Antibody variants against a helix-turn-helix transcriptional regulator

The target is a helix-turn-helix transcriptional regulator from Deinococci.

Target sequence: MTHADDPSRTDPKGNGGKPEQKRVDQDKPLYVISVAAELVDMHPQTLRLYERKGLIEPSRSAGKTRLYSQRNIEQLREIRRLTQELGVNLAGVEEIIRLRQRLDELQSNMEGRISTLQSQLSDHMADLWQRMLPAPEDSEPEEE

Starting antibody Fv, numbered sequentially along each chain: VH: EVTLKESGPALVKPTQTLTLTCTFSGTSLSDSGDMFGWIRQPPGKALEWLANIILPDYESYNPSLKNRLTISKDTSKNQVVLTMTNMDPVDTATYYCARIDVSDRVVWGQGTMVTVSS VL: DIQMTQSPSSLSASVGDRVTITCLASEDIDDYLAWYQQKPGKAPKLLIYAADSLESGVPSRFSGSGSGTDYTLTISSLQPEDFATYYCQQRFSGPYTFGGGTKVEIK

This is the structural model for those sequences.
């Protein structure tokens, strides 16, 4: 269950005794609504309200029920912190979450652009290498 | 496939503490998101949910019984344990363990009958 | 707590009959509803999850429908092995309450 299934690494015995981190995919859908609600100490109707307002986006199981990822749980906990610890009303929470979503989108876009430019540069360098290779010619020009 | 088996005493005296163990196979307690629970059914009566443990370490309890229940896990033995204090004859029931997967599908154990009497 | 009102509490039917069992939740449970079949002396067996999804190995004569607060289990053509007690359970919000059960008896 390791990252490295390449031949230079043996597959370890998996997750023997280290329960806290098996490199959890933050977006993997893990929890049904009742579990998610309990994990964040909220009523499931509140989670439905937040979904309707666009504050979280759970995925759906094969049976059409909502599944919440670890990222969804962390988003819900942040909403709880904003409302309970900082006293932000729901309208303010909506705007804060929207701004964070926009920041995440911008960050992802920038990372994607950097990756694309790096790939294009690599391709251009390879192309330049091919063009800089001399034509196969043993030429000494003939005079004559 | 997941299978579950309950174990514990068949007879308990009033005021004693009941300890039930659910041993399961076909999955690991280290998987996040899986839920294991206990349900009871008094003879001839409806089913009543008691407690869940949600991996890795979240527990929830029926509020009417919260002061009497403790659910825990033993990862090395693939076991989930229920403890219920101060047993009373009204607690006589068949006790089931169950596993609920992330698609909300439920697998039941076969149940163990617990009688509470002098 | 979400109360689950299941009806009827019992019914008598003949092989081949269409049987309908209903479950009413005291508040919207958003399709987080399961149906179970239980025979005497046996553990309950899951039939339907998520209101309308058929569990693997369950005959297609069983179906679930409904939404919001009103849910229905239908057996399209009752078979001899279907005489049992049926329970619904909401799994939307703890405590995860069950209906009172419906005993289906042979006529």
């Amino acid at each position: 269950m390791t990252h490295a299934d390449d031949p230079s690494r043996t597959d370890p015995k998996g997750n023997g005794g280290k329960p806290e981190q098996k490199r959890v995919d933050q977006d993997k859908p893990l929890y049904v609504i009742s579990v998610a609600a309990e994990l964040v100490d909220m009523h499931p109707q509140t989670l439905r309200l937040y979904e309707r307002k666009g504050l979280i986006e759970p995925s759906r199981s094969a049976g059409k029920t909502r599944l919440y990822s670890q990222r969804n749980i962390e988003q819900l906990r942040e909403i709880r912190r904003l409302t309970q610890e900082l006293g932000v009303n729901l309208a303010g929470v909506e705007e804060i979450i929207r701004l964070r979503q926009r920041l995440d989108e911008l960050q992802s876009n920038m990372e994607g652009r950097i990756s694309t430019l790096q790939s294009q540069l690599s391709d251009h360098m390879a192309d330049l290498w091919q063009r800089m290779l001399p034509a196969p010619e043993d030429s000494e020009p003939e005079e004559e | 496939e997941v299978t579950l088996k309950e174990s514990g005493p068949a007879l308990v005296k009033p005021t004693q503490t009941l300890t039930l163990t659910c041993t399961f196979s076909g999955t690991s307690l280290s998987d996040s998101g899986d839920m294991f629970g206990w349900i009871r059914q008094p003879p001839g009566k409806a089913l009543e949910w008691l407690a869940n443990i949600i991996l890795p370490d979240y527990e929830s309890y029926n509020p009417s019984l919260k002061n009497r229940l403790t659910i825990s896990k033993d990862t090395s033995k693939n076991q989930v344990v229920l403890t219920m204090t101060n047993m009373d004859p009204v607690d006589t029931a068949t006790y089931y363990c169950a596993r609920i997967d992330v698609s909300d599908r439920v697998v039941w154990g076969q149940g163990t009958m617990v009688t509470v009497s002098s | 707590d979400i109360q689950m009102t299941q009806s009827p509490s019992s019914l008598s039917a003949s092989v081949g009959d269409r049987v309908t069992i209903t479950c009413l939740a005291s508040e919207d449970i958003d399709d987080y509803l399961a149906w179970y079949q239980q025979k005497p002396g046996k553990a309950p067996k899951l039939l339907i999850y998520a209101a309308d999804s058929l569990e693997s190995g369950v005959p297609s004569r069983f179906s679930g429908s409904g939404s919001g607060t009103d849910y229905t289990l239908t057996i399209s053509s009752l078979q001899p092995e279907d005489f049992a007690t049926y329970y619904c359970q909401q799994r939307f919000s703890g405590p995860y309450t069950f209906g009172g059960g419906t005993k289906v008896e042979i006529k």

Every structure here is computed, and every statement about binding is inferred from those predictions rather than measured.

1. Under heavy-chain S60N/light-chain Y96W, predicted affinity for the target holds steady. In the starting design, heavy-chain Ser60 in CDR-H2 and light-chain Tyr96 in CDR-L3 both hydrogen-bond to Glu38 on a target helix. Asn60 only grazes that glutamate, while Trp96 keeps the packing on target Ser34 and moves its hydrogen bond there. Heavy-chain Asp104 also gains packing and a hydrogen bond with target Thr65. The new contacts may offset those lost at Glu38. The starting sequence remains the working design, the best so far and the basis for the next variant.

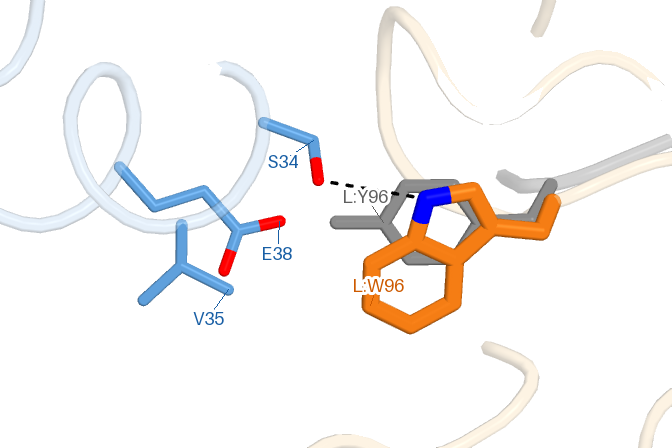
Light-chain Y96W beside target Ser34, Val35 and Glu38, with the old side chain in gray, the new one in orange and target residues in blue. Here and below, any dashes link polar atoms that lie close in one sampled model; the text goes by what most predictions agree on, which may be fewer bonds.

2. The modelled grip of the heavy-chain D104G/light-chain S53N variant on the target tightens greatly. Heavy-chain Asp104 in CDR-H3 lies against target Val32, whereas glycine makes no lasting contact. In CDR-L2, light-chain Ser53 scarcely reaches target Gly63, but the longer asparagine hydrogen-bonds to the backbone of that loop residue. Light-chain Glu27 also gains a hydrogen bond to target His43. Removing a carboxylate from a nonpolar surface could help, as could the new backbone bond, but the two mutations cannot be judged separately. Both enter the working design.

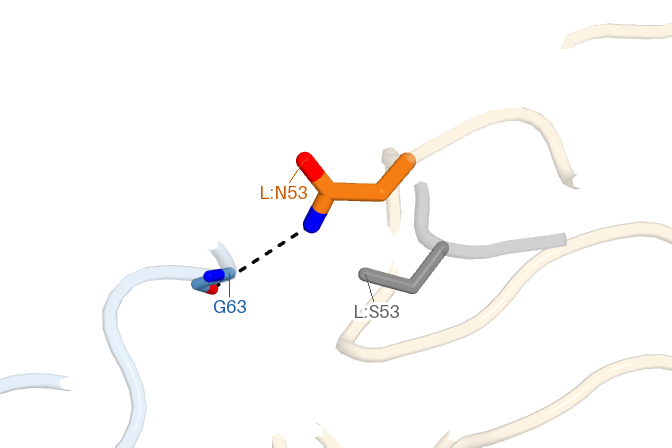
Light-chain S53N beside target Gly63.

3. The predicted consequence of heavy-chain V102R is strengthened binding. Valine at this CDR-H3 position touches Leu67 on a target strand. Arginine keeps that contact, extends to target Leu30 and hydrogen-bonds to the backbone of target Pro29. Elsewhere, heavy-chain Asp31 forms a salt bridge with target Lys28 and heavy-chain Ile54 meets target Tyr31, while light-chain Glu27 loses its bond to target His43. The added reach seems to outweigh the cost of placing a positive charge near Lys28. Arg102 is carried forward.

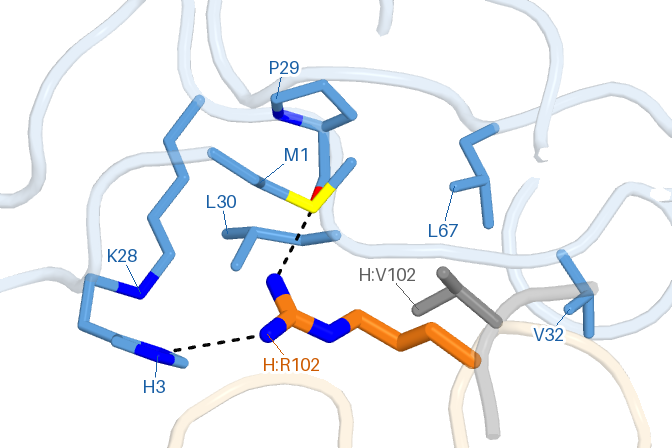
Heavy-chain V102R among target Lys28, Pro29, Leu30 and Leu67.

4. In the heavy-chain Y58R/light-chain G94Y variant, computed recognition of the target is about equal to that of the working design. Heavy-chain Tyr58 in CDR-H2 covers target Val35, Glu38 and Leu39 and hydrogen-bonds to Glu38, but arginine retains only the Leu39 contact. In CDR-L3, light-chain Gly94 hardly meets the target, whereas tyrosine there rests on its Ser34, Val35 and Glu38. The heavy-chain contacts with target Lys28 and Tyr31 disappear. An aromatic ring gained on this helix may compensate for the one removed. Neither mutation is kept.

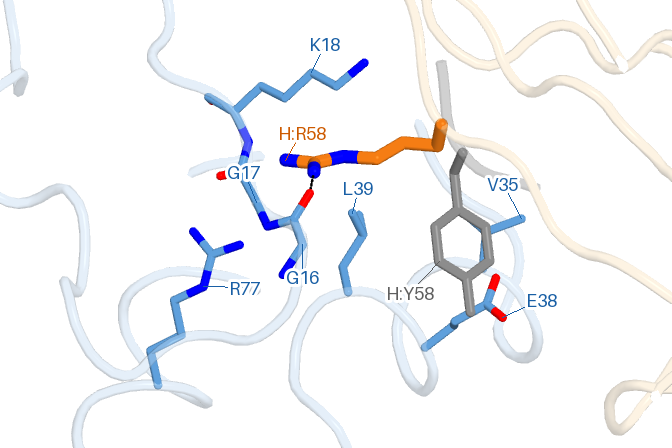
Heavy-chain Y58R with target Val35, Glu38 and Leu39.

5. Should heavy-chain R102V/light-chain Y32D be made, recognition of the target is expected to deteriorate sharply. Heavy-chain Val102 touches target Leu30 but gives up Leu67 and the bond to Pro29, and the heavy-chain contacts with target Lys28 and Tyr31 go too. Light-chain Tyr32 in CDR-L1 lies on target Ile33 and Thr65 and hydrogen-bonds to the backbone of target Arg66. The short, charged aspartate only brushes that surface. Reversing the gain of variant 3 probably explains part of the decline, and losing the ring may add to it. The working design is unchanged.

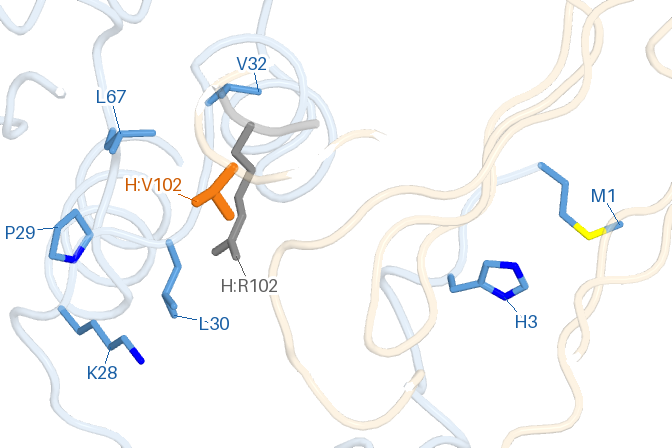
Heavy-chain R102V among target Lys28, Pro29, Leu30 and Leu67.

6. Under heavy-chain I54L/light-chain F92L, predicted affinity goes down steeply. In the working design, heavy-chain Ile54 in CDR-H2 contacts target Tyr31 and Val35, and light-chain Phe92 in CDR-L3 nestles against target Ile33, Pro44, Gln45 and Arg48. The variant cannot be placed reliably on the target, so its contacts offer no explanation. Both mutations preserve hydrophobic character while altering shape, which suggests that shape matters at one or both sites. Neither is kept.

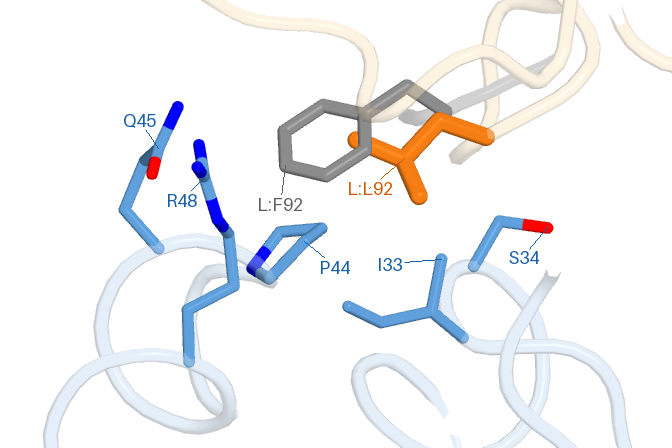
Light-chain F92L, with the variant superimposed on the earlier design's pose, near target Ile33, Pro44, Gln45 and Arg48.

7. The computed grip of the light-chain F92N variant loosens greatly. Asparagine still touches target Pro44 and forms a hydrogen bond to target Arg48, but the ring's packing on Ile33, Gln45 and Arg48 is gone and the antibody shifts. Light-chain Asp28 loses its backbone hydrogen bond with target Gln45 and its salt bridge to Arg48. Heavy-chain Asp31 parts from target Lys28, although light-chain Glu27 regains target His43. This single mutation shows that Phe92 matters, probably because its broad nonpolar face also steadies the neighbouring polar contacts. Phenylalanine stays.

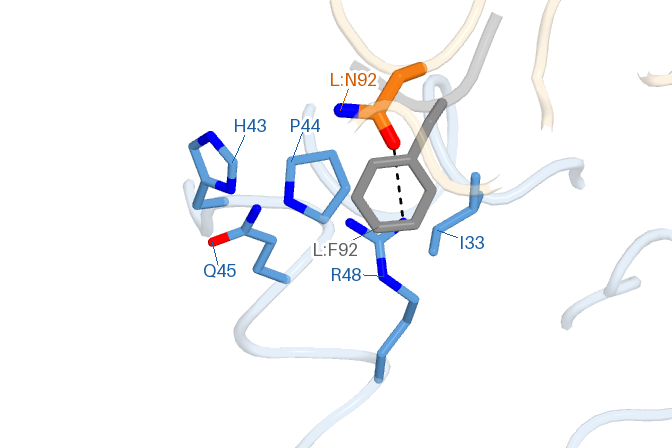
Light-chain F92N with target Ile33, His43, Pro44, Gln45 and Arg48.

8. The predicted consequence of heavy-chain D31E/light-chain F92L is much weaker binding. Heavy-chain Asp31 in CDR-H1 pairs with target Lys28 in the working design, and glutamate offers the same charge on a longer arm. Leucine again replaces the light-chain ring that lies against target Pro44, Gln45 and Arg48. No dependable model of the complex emerges, so the new contacts are unknown. Since variant 6 shares F92L, suspicion falls on that mutation, though neither pair isolates it. The working design stands.

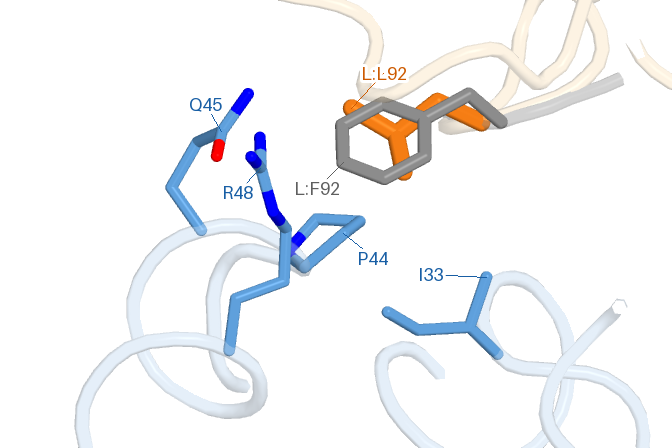
Light-chain F92L with target Ile33, Pro44, Gln45 and Arg48.

9. In the heavy-chain S32N/light-chain Y32M variant, modelled recognition is far poorer than in the working design. Heavy-chain Ser32 in CDR-H1 only skims target Leu30, and asparagine there finds no stable partner. Light-chain Met32 preserves the packing on target Ile33 and Thr65 but lacks tyrosine's hydrogen bond to the backbone of target Arg66. The heavy-chain contacts with target Lys28 and Tyr31 also lapse. Nonpolar bulk alone may be insufficient at light-chain position 32, although the heavy-chain mutation could contribute. Both are set aside.

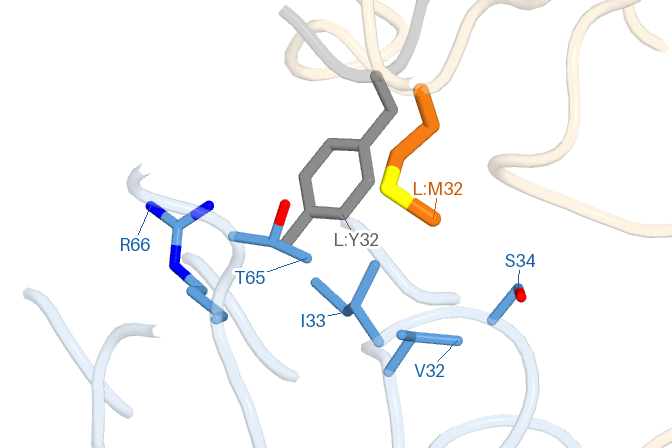
Light-chain Y32M beside target Ile33, Thr65 and Arg66.

10. Should heavy-chain R102V/light-chain D30Q be made, recognition is predicted to deteriorate severely. Light-chain Asp30 in CDR-L1 rests against target Arg48 and forms salt bridges with it and with target Arg66, which neutral glutamine cannot do. The heavy-chain mutation removes the arginine that spans target Pro29, Leu30 and Leu67. The variant's placement is too uncertain for its contacts to be read. Lost charge pairing plausibly compounds the cost of returning to valine, and neither mutation is carried forward.

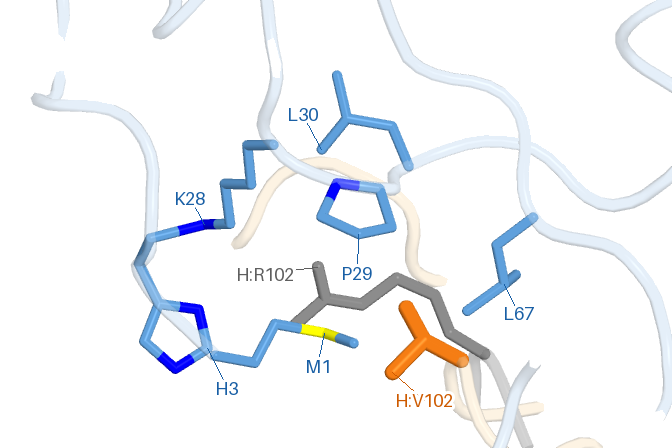
Heavy-chain R102V, with the variant superimposed on the earlier design's pose, near target Lys28, Pro29, Leu30 and Leu67.

11. Under heavy-chain M35I/light-chain F92W, computed affinity stays about level. Heavy-chain Met35 in CDR-H1 contacts target Val32, while the shorter isoleucine makes only glancing contact with Val32 and Val35. Light-chain Trp92 covers the same target residues as phenylalanine, namely Ile33, Pro44, Gln45 and Arg48, and light-chain Tyr32 gains a hydrogen bond to target Arg66. The patch appears to accept a larger aromatic ring, though opposing effects of the two mutations could be cancelling. The working design is retained.

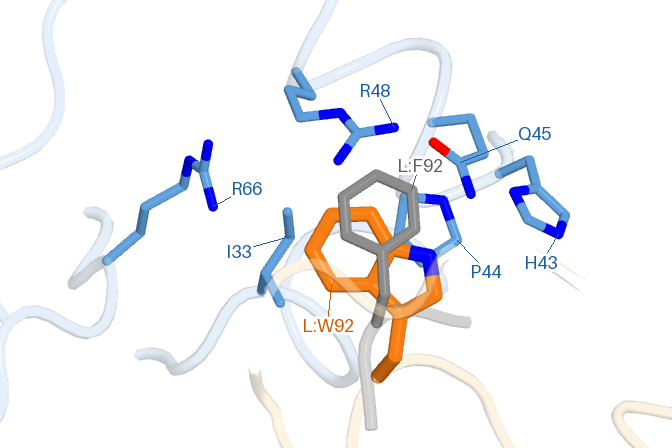
Light-chain F92W with target Ile33, Pro44, Gln45, Arg48 and Arg66.

12. The modelled grip of the heavy-chain R102N variant loosens markedly. Asparagine keeps the contact with target Leu67 but reaches neither Leu30 nor the Pro29 backbone. The heavy chain also lets go of target Lys28 and Tyr31, while light-chain Glu27 bonds to target His43 again. Any relief from removing a positive charge near Lys28 is evidently too small to compensate. A short polar amide probably suits the two target leucines less well than arginine's long aliphatic stem. The mutation is not kept.

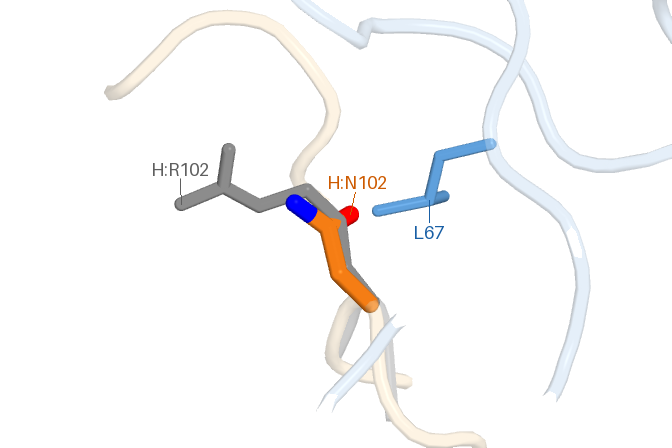
Heavy-chain R102N, with the old binder superimposed on the new pose, beside target Leu67.

13. The predicted consequence of heavy-chain R102L/V106I is stronger binding. Heavy-chain Leu102 contacts both target Leu30 and Leu67, as arginine does, without bringing a like charge near target Lys28. The gain comes despite losing the bond to target Pro29 and the heavy-chain contacts with target Lys28 and Tyr31, so these appear dispensable. Position 106, also in CDR-H3, makes no persistent target contact as either valine or isoleucine. A nonpolar bridge between the target leucines is the likeliest explanation, but an indirect effect of Ile106 cannot be excluded. Both mutations enter the working design.

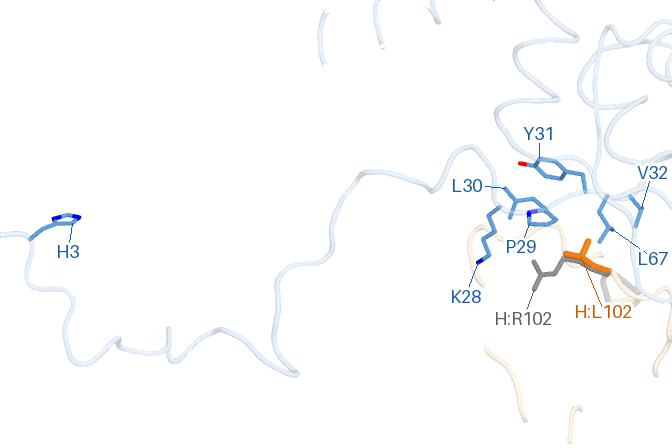
Heavy-chain R102L among target Lys28, Pro29, Leu30 and Leu67.

14. In the light-chain F92L variant, predicted recognition is far poorer than in the working design. Leucine holds on to target Ile33 and Pro44 but loses the contacts that phenylalanine makes with target Gln45 and Arg48. Here the mutation acts alone, which supports its suspected role in variants 6 and 8. Taken with the asparagine and tryptophan variants, the result suggests that this site needs a flat aromatic surface wide enough to cover the whole patch. Phe92 is retained.

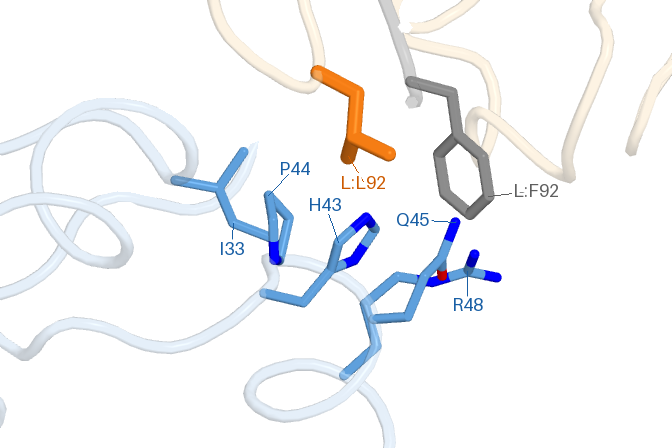
Light-chain F92L beside target Ile33, His43, Pro44, Gln45 and Arg48.

The best design overall is variant 13, which differs from the start by heavy-chain V102L/D104G/V106I and light-chain S53N. It is predicted to bind far better than the starting antibody, and its interface is modelled with confidence.

Final sequence: VH: EVTLKESGPALVKPTQTLTLTCTFSGTSLSDSGDMFGWIRQPPGKALEWLANIILPDYESYNPSLKNRLTISKDTSKNQVVLTMTNMDPVDTATYYCARIDLSGRIVWGQGTMVTVSS VL: DIQMTQSPSSLSASVGDRVTITCLASEDIDDYLAWYQQKPGKAPKLLIYAADNLESGVPSRFSGSGSGTDYTLTISSLQPEDFATYYCQQRFSGPYTFGGGTKVEIK

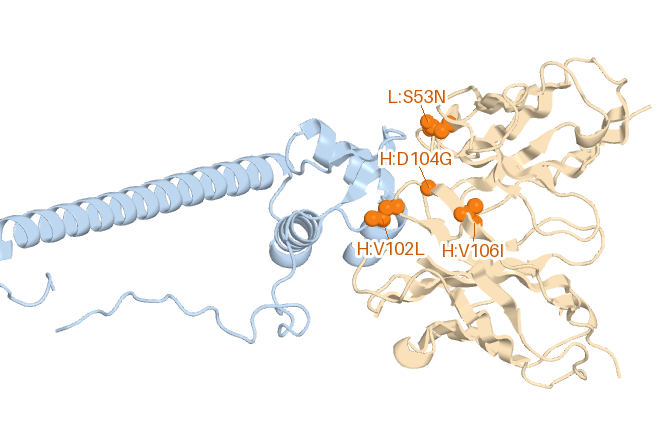
The whole final complex, with the target in pale blue, the binder in pale orange and the side chains that differ from the start as orange spheres.

On the light chain, the predictions favor an aromatic residue at position 92, phenylalanine or apparently tryptophan, to cover target Ile33, Pro44, Gln45 and Arg48. On the less direct evidence of paired mutations, they also favor light-chain Tyr32, which combines packing with a bond to the target Arg66 backbone, and light-chain Asp30, which faces target Arg48 and Arg66. Light-chain Asp28 adds a salt bridge to Arg48 but is never varied.

On the heavy chain, the predictions favor a side chain at position 102 with enough nonpolar reach to meet both target Leu30 and Leu67. Leucine, accompanied by Ile106, does best, followed by arginine. Heavy-chain Gly104 and light-chain Asn53 are favored as a pair. The target helix from Ser34 to Leu39, held by heavy-chain Ile54, Tyr58 and Ser60 and light-chain Tyr96, seems to tolerate some exchange of contacts.

The clearest things to avoid, according to the predictions, are leucine or asparagine at light-chain position 92 and asparagine or valine at heavy-chain position 102. Replacing light-chain Tyr32 or neutralizing light-chain Asp30 also looks risky.